# Side-chain changes in a minibinder for a Paracoccus DUF3768 protein

The target was a DUF3768 domain-containing protein from Paracoccus, possibly a single domain of it.

Target sequence: MLADTKLIYVCAACSHRIEAAEQPCQCPNCRAVGKCRDFPTVETATIAKQNDLLRLGLLIATPKGMKARVMLTPGINAKGPAFVSLCLLSVSMFTDFSEDNDPFGARDFAILNVEGTRIYFKIDLYDEACEYGSSEPANLDRTTRVLTILLPSEY

Starting binder sequence: GIDVNALKFLRPKKLPVTVKNPFADDGELLIMLIYEDEYEDKDGKIWYEVLSVKFVTEEELNQ

Modelled complex:
């Protein structure tokens, strides 16, 4: 039973840290009201920042200290290099996360339209061997990220 | 003839595309080089891994 175990949450609006046994719904500092994504744990907030850095690095280089692989499905690849380039550009620049598509604030999945085609990206957090989910997903030394760009039919 | 299985071990292909410079709002056009390799997982499913992306000018490409 872990009901009295406290975690540290972060208010997305003002960055105030909140130590609590349960998911906060209002910031004690700025009074903002919200849901899970508005008060992520420190771990989830860290994961979200790392996921953002991976996407920025799609056009440049994998961030230092991050183990990552970037995968295209056959459906994405088959549309040709111009489409692939637009997918990489669009995923790198994506910021439109919302309660509907990112309810926990991890910023690890989204739906985009590229040249009239609906695509997805997702970021999976695996252990170093890419065999199982990471037991420490916010620890870059213990986690390999796999970012996948895919069609809805390939999900 | 060409050994079809040997094609899996060729060097990654560059996939050139001309795009607007994503790092500056100056209208410059760059050639985006996408280095990718074909990858078959343990279940026989095919993926295309993006190994790196580089941006070059036309002048740099022709050197």
């Amino acid at each position: 039973m872990l009901a009295d175990t406290k975690l540290i949450y972060v208010c997305a609006a003002c960055s105030h840290r909140i130590e609590a046994a349960e998911q906060p719904c209002q910031c004690p500092n700025c009074r903002a009201v919200g849901k899970c994504r508005d008060f992520p744990t420190v771990e989830t907030a860290t994961i979200a920042k790392q996921n953002d850095l991976l996407r920025l690095g799609l056009l440049i280089a994998t961030p230092k200290g991050m183990k990552a692989r970037v995968m295209l499905t056959p459906g994405i690849n088959a549309k040709g290099p111009a489409f692939v380039s637009l997918c990489l550009l669009s995923v790198s620049m994506f910021t439109d996360f919302s309660e509907d598509n990112d309810p926990f604030g991890a910023r690890d999945f989204a739906i985009l339209n590229v040249e009239g085609t609906r695509i997805y990206f997702k970021i999976d957090l695996y252990d170093e061997a890419c065999e199982y989910g990471s037991s420490e997903p916010a620890n870059l030394d213990r986690t390999t990220r796999v970012l996948t760009i895919l069609l809805p039919s390939e999900y | 003839g060409i050994d079809v299985n040997a094609l899996k071990f060729l060097r990654p292909k560059k996939l050139p595309v001309t795009v607007k410079n994503p790092f500056a709002d100056d209208g410059e056009l760059l050639i985006m080089l996408i280095y990718e390799d074909e990858y078959e997982d343990k279940d026989g499913k095919i993926w295309y891994e993006v190994l790196s992306v580089k941006f070059v000018t036309e002048e740099e490409l022709n050197q």

Every structure and binding outcome below came from computation, and none was measured.

1. The first mutant had histidine in place of Glu49, a residue of the binder's third strand that lay against target Met71 and formed a salt bridge with target Arg69. The predicted outcome was a loss of binding, and the change was dropped. Histidine touched both residues but made no salt bridge. Shorter and mostly uncharged, it may have been a poor substitute for a long, charged side chain.

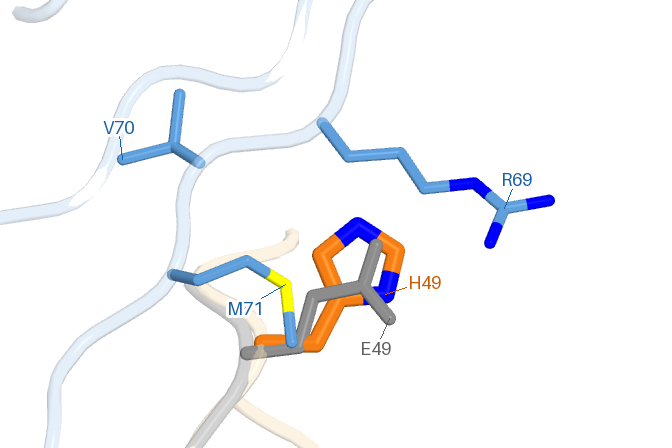
Histidine in place of Glu49 beside target Arg69, Val70 and Met71, with the old side chain gray, the new one orange and target residues blue. Dashes in these pictures mark polar contacts in a single prediction; the text counts only contacts that most of the models share.

2. Isoleucine was put in place of Phe23, a binder loop residue resting on target Leu59 and Ile60. For this mutant, the computed strength of binding shrank sharply, and phenylalanine stayed. The binder moved, and Ile23 met target Met93 instead. A smaller, branched side chain apparently could not fill the ring's place on that hydrophobic patch.

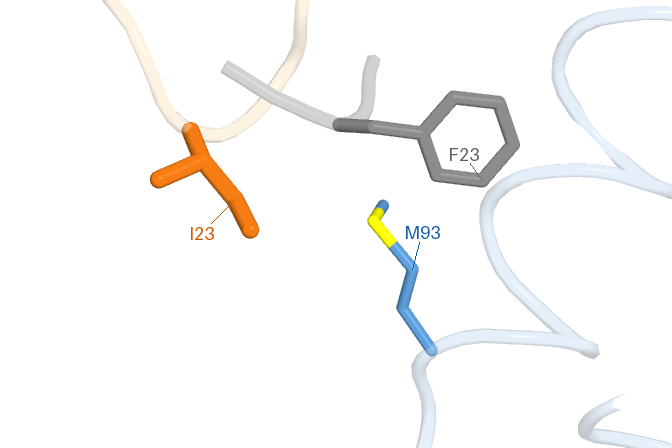
Isoleucine in place of Phe23 near target Met93, with the old binder laid onto the new pose.

3. Methionine was put in place of Ile34, which reached from the binder's second strand to Ser85 and Leu88 on a target helix. Modelled recognition of the target was much poorer, so the parent sequence stood. Met34 made no lasting contact, and the binder shifted, separating its Val17 and Val19 from target Ser85 and Leu89, respectively. The site probably needed isoleucine's compact, branched shape as well as its hydrophobicity.

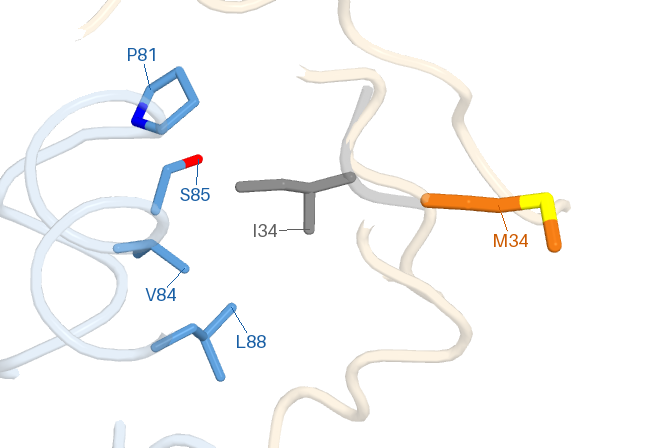
Methionine in place of Ile34, with target Pro81, Val84, Ser85 and Leu88.

4. Phenylalanine was put in place of Leu15, which grazed target Pro81 from the binder's first strand. The predicted binding outlook was negative, and leucine was retained. The ring did settle on Pro81, but the binder was displaced, and its Val17, Val19 and Pro22 each lost a contact. Accommodating the bulkier group seemed to cost more than it gained.

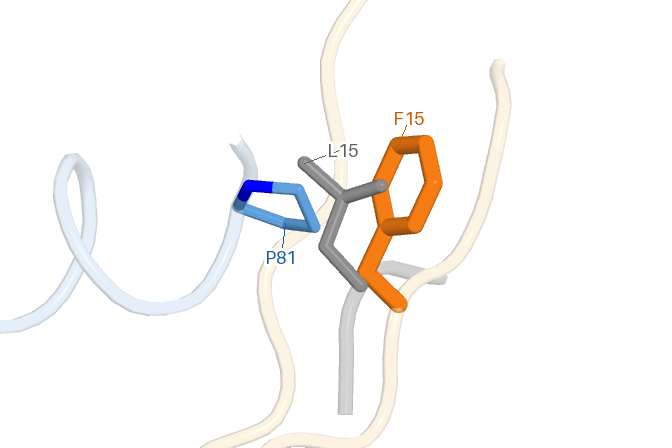
Phenylalanine in place of Leu15, beside target Pro81.

5. Valine was put in place of Lys14, a first-strand binder residue with no regular target contact. After this change, the binder was predicted to bind more tightly, and the mutant became the parent sequence. Val14 also stayed clear of the target, but binder Leu15 now sat firmly on target Pro81 and binder Val50 reached target Leu88, while binder Pro22 left target Leu59. Valine favors strands and may have helped indirectly by steadying this one.

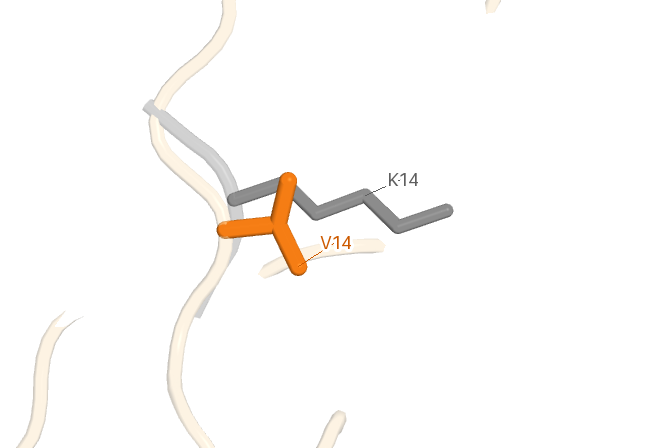
Valine in place of Lys14, with no target residue near enough to draw.

6. Arginine was put in place of Met32, which lay across target Ser85, Leu88 and Leu89 from the binder's second strand. Judged by the prediction, this was a large loss for binding, and it was discarded. Arg32 found no stable partner, the binder moved, and the neighboring Ile34 lost its hold on the target helix. Burying a charge against two leucines was probably too costly.

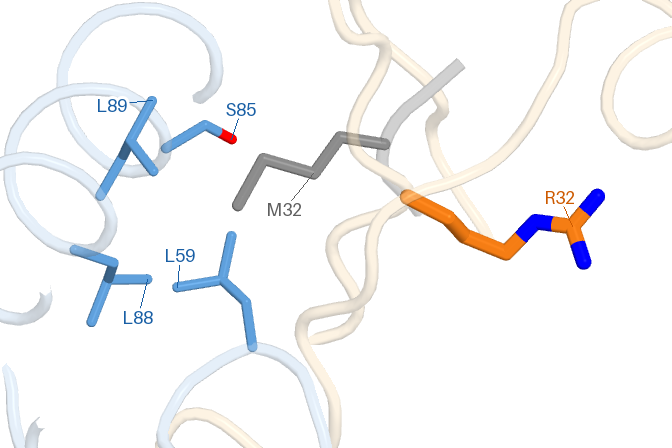
Arginine in place of Met32, with target Leu59, Ser85, Leu88 and Leu89.

7. Serine was put in place of binder Phe23, the loop residue that had covered target Leu59 and Ile60. The computed outcome was a severe loss of binding, and the parent sequence was kept. Ser23 held no contact, binder Pro22 came off target Leu89, and binder Met32 came off target Leu88. Together with the isoleucine mutant, this suggested that a large ring supported the surrounding packing.

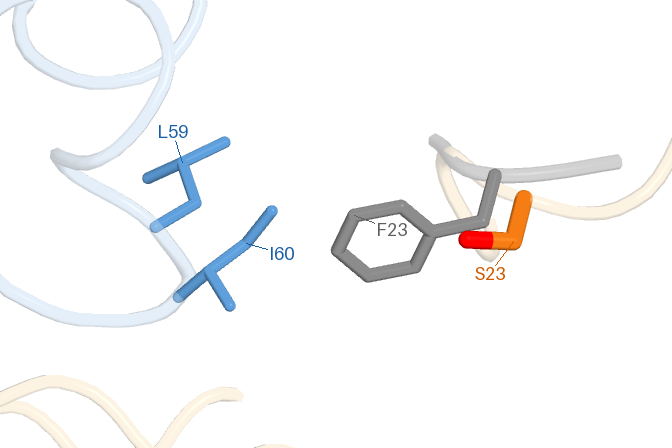
Serine in place of Phe23, with target Leu59 and Ile60.

8. Valine was put in place of Ile46, a third-strand binder residue that only brushed target Pro74. The predicted strength of binding persisted, and the change was not adopted. Valine brushed Pro74 in the same way, so the missing carbon presumably mattered little at this edge of the interface.

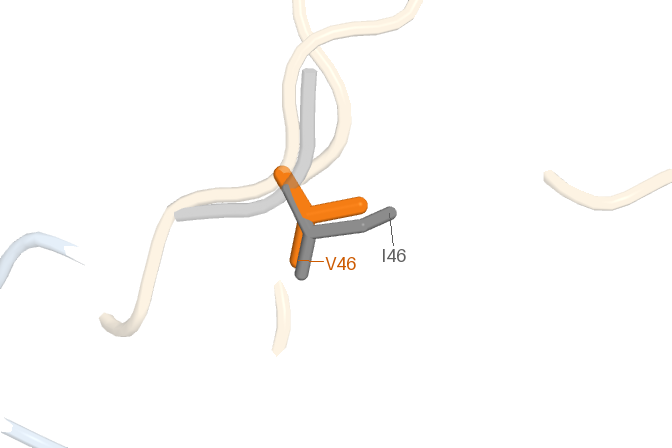
Valine in place of Ile46, with no target residue near enough to draw.

9. Arginine was put in place of binder Glu49, the neighbor of target Met71 and salt-bridge partner of target Arg69. Modelled recognition of the target was intact, but without a gain the parent sequence stood. Arg49 lost Arg69 and kept Met71. The salt bridge thus appeared dispensable, perhaps because arginine's long stem could lie on Met71 while its charge stayed in water.

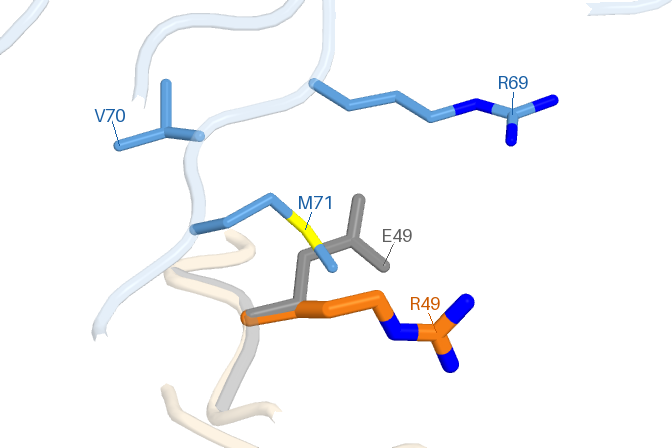
Arginine in place of Glu49, with target Arg69, Val70 and Met71.

10. Lysine was put in place of Glu36, a second-strand binder residue in light contact with target Leu72 and Asn77. The computed binding outlook was strongly negative, and glutamate stayed. Lys36 made no persistent contact, and the binder shifted, with its Val17 and Met32 both leaving target Ser85. The charge reversal may have disturbed the binder's fold or approach, but such faint original contacts did not explain so large an effect.

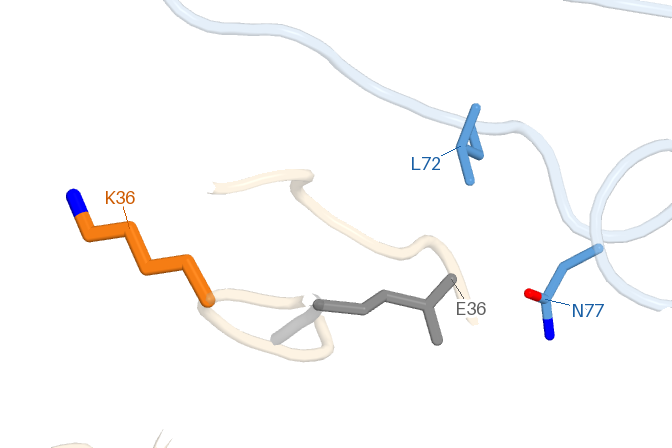
Lysine in place of Glu36, with target Leu72 and Asn77.

11. Glutamine was put in place of Pro16, a first-strand binder residue that held no contact with the target. After this change, tighter binding was predicted, and the mutant became the parent sequence, retaining Val14. Gln16 did not engage the target either, but the binder's N-terminal loop now did: Val4 met target Met71 and Cys130, and Asn5 hydrogen-bonded to the backbone of target Ala129. Binder Phe23 and Tyr48 lost target Leu59 and Pro74, respectively. Removing proline, which restricts the backbone and lacks an amide hydrogen, may have relaxed the strand and let the loop settle.

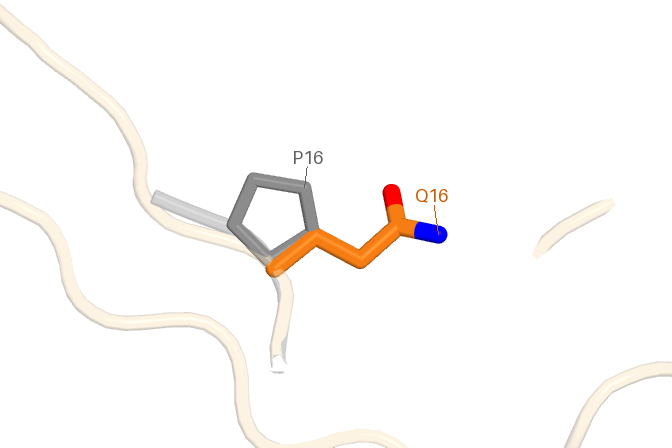
Glutamine in place of Pro16, with no target residue near enough to draw.

12. Leucine was put in place of binder Met32, which spanned target Ser85, Leu88 and Leu89. On the modelled evidence, this was a loss for binding, and it was not carried forward. Leu32 only skimmed Ser85 and missed both target leucines. Given the arginine mutant as well, the site seemed to require a side chain that was both nonpolar and long.

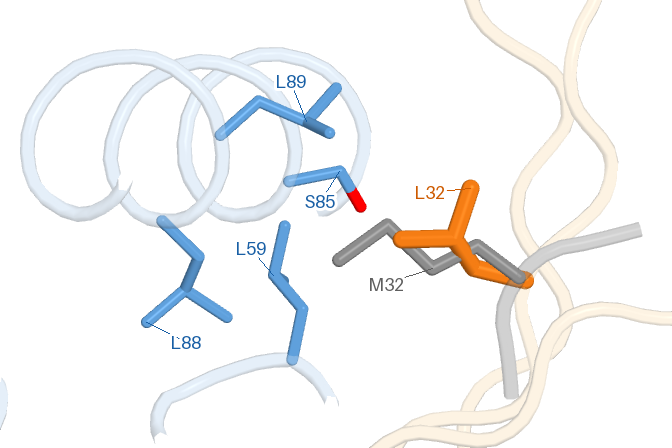
Leucine in place of Met32, with target Leu59, Ser85, Leu88 and Leu89.

13. Leucine was put in place of binder Glu49, which paired with target Arg69 and leaned on target Met71. The predicted outcome was a large loss of binding, and glutamate was retained. No reliable placement of the binder emerged, so the new contacts could not be read. Since arginine had been tolerated, the missing salt bridge was an insufficient explanation, and a branched, wholly nonpolar residue may simply have been unsuitable here.

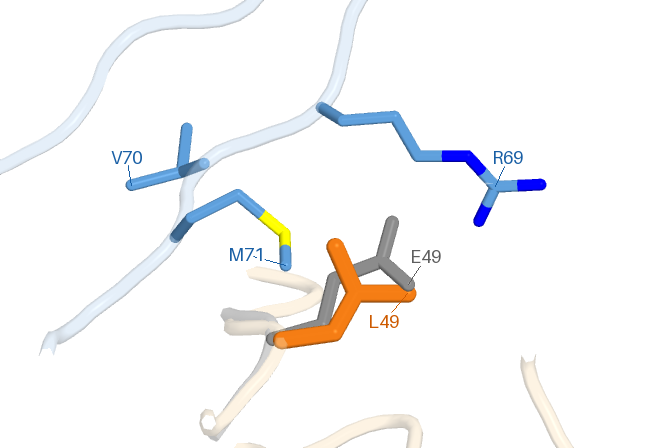
Leucine in place of Glu49, with target Arg69, Val70 and Met71.

14. Histidine was put in place of Phe55, a third-strand binder residue that by now bridged target Leu59 and Leu89. For this mutant, the computed strength of binding shrank, and the change was set aside. His55 hydrogen-bonded to the backbone of Leu59 but gave up the hydrophobic packing, and binder Met32 lost target Ser85 and Leu88. The polar bond apparently did not compensate for uncovering the leucines.

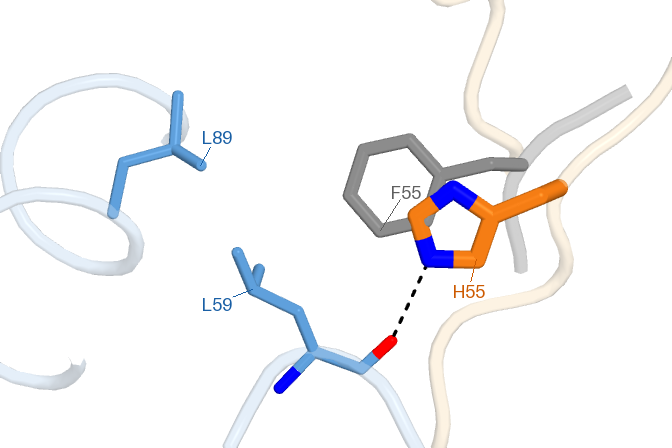
Histidine in place of Phe55, with target Leu59 and Leu89.

15. Methionine was put in place of binder Leu15, which now rested on target Pro81 and Val84. Predicted recognition of the target was essentially unchanged, and the parent sequence stood. Met15 kept both contacts, although binder Val17 lost target Ala82. A flexible chain of about leucine's size probably fitted where the rigid phenylalanine ring had not.

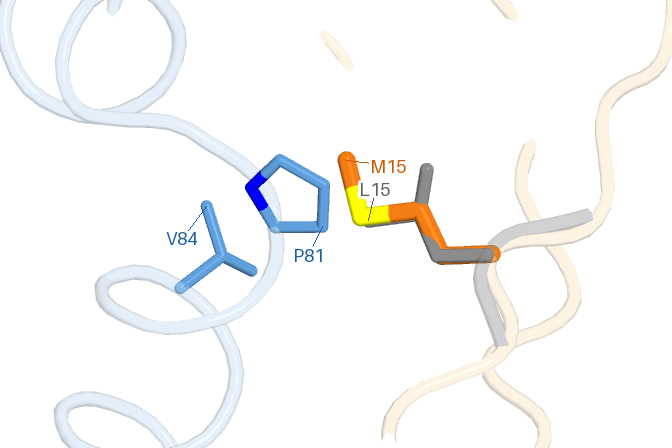
Methionine in place of Leu15, with target Pro81 and Val84.

16. Alanine was put in place of binder Phe55, the ring against target Leu59 and Leu89. The modelled binding outlook was strongly negative, and phenylalanine stayed. Ala55 scarcely reached Leu59, the binder moved, and its Val4 and Asn5 lost their target contacts. Alanine's larger penalty compared with histidine suggested that both bulk and hydrophobicity counted here.

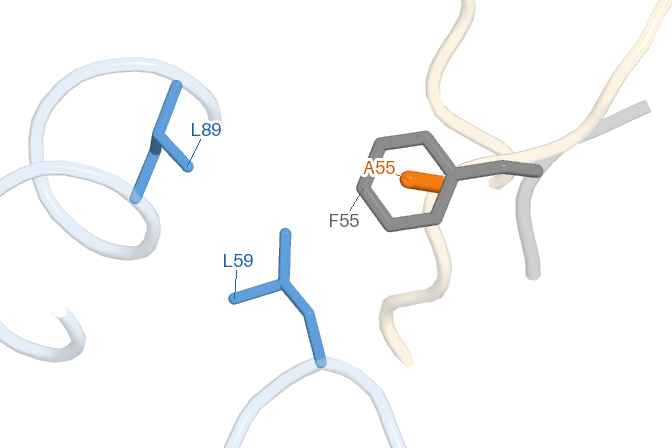
Alanine in place of Phe55, with target Leu59 and Leu89.

The best design was mutant 11, with valine in place of Lys14 and glutamine in place of Pro16. It was predicted to bind far better than the starting binder, and its interface was modelled with confidence.

Final binder sequence: GIDVNALKFLRPKVLQVTVKNPFADDGELLIMLIYEDEYEDKDGKIWYEVLSVKFVTEEELNQ

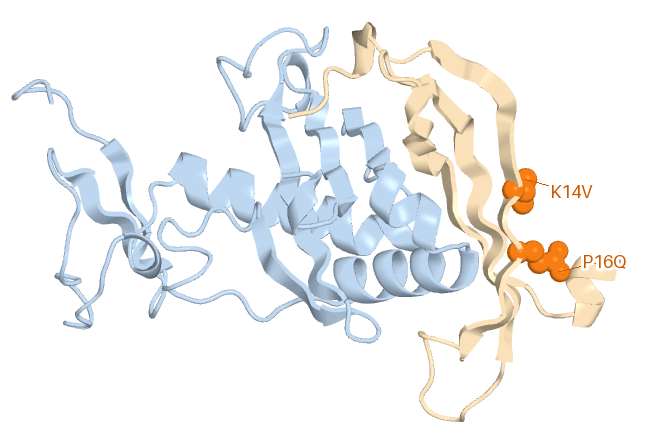
The whole final complex, with the target pale blue, the binder pale orange and the side chains that differ from the start as orange spheres.

The predictions favored a binder that covered the target's helical surface with closely fitted nonpolar side chains. These were leucine or methionine at position 15 for target Pro81 and Val84, methionine at 32 and isoleucine at 34 around target Ser85 and Leu88, and phenylalanine at 55 for target Leu59 and Leu89. Binder Val17, Val19 and Pro22 completed this cover but were never varied. Phe23 and Glu36 seemed worth keeping, although neither was a firm contact in the final complex.

Along the target's strand, binder Tyr48 and Val50 made backbone hydrogen bonds with Leu72 and Val70, while binder Trp47 covered Met71, Thr73 and Pro74. Position 49 fared best with a long, charged side chain of either sign. Binder Val4 and Asn5 extended the interface to target Ala129 and Cys130.

The predictions argued against charge or shorter reach at 32, an unbranched chain at 34, a bulky ring at 15, smaller or polar residues at 23 and 55, lysine at 36, and histidine or leucine at 49. Both predicted gains came from first-strand positions that did not touch the target, where residues better suited to a strand may have helped the contacting side chains into place.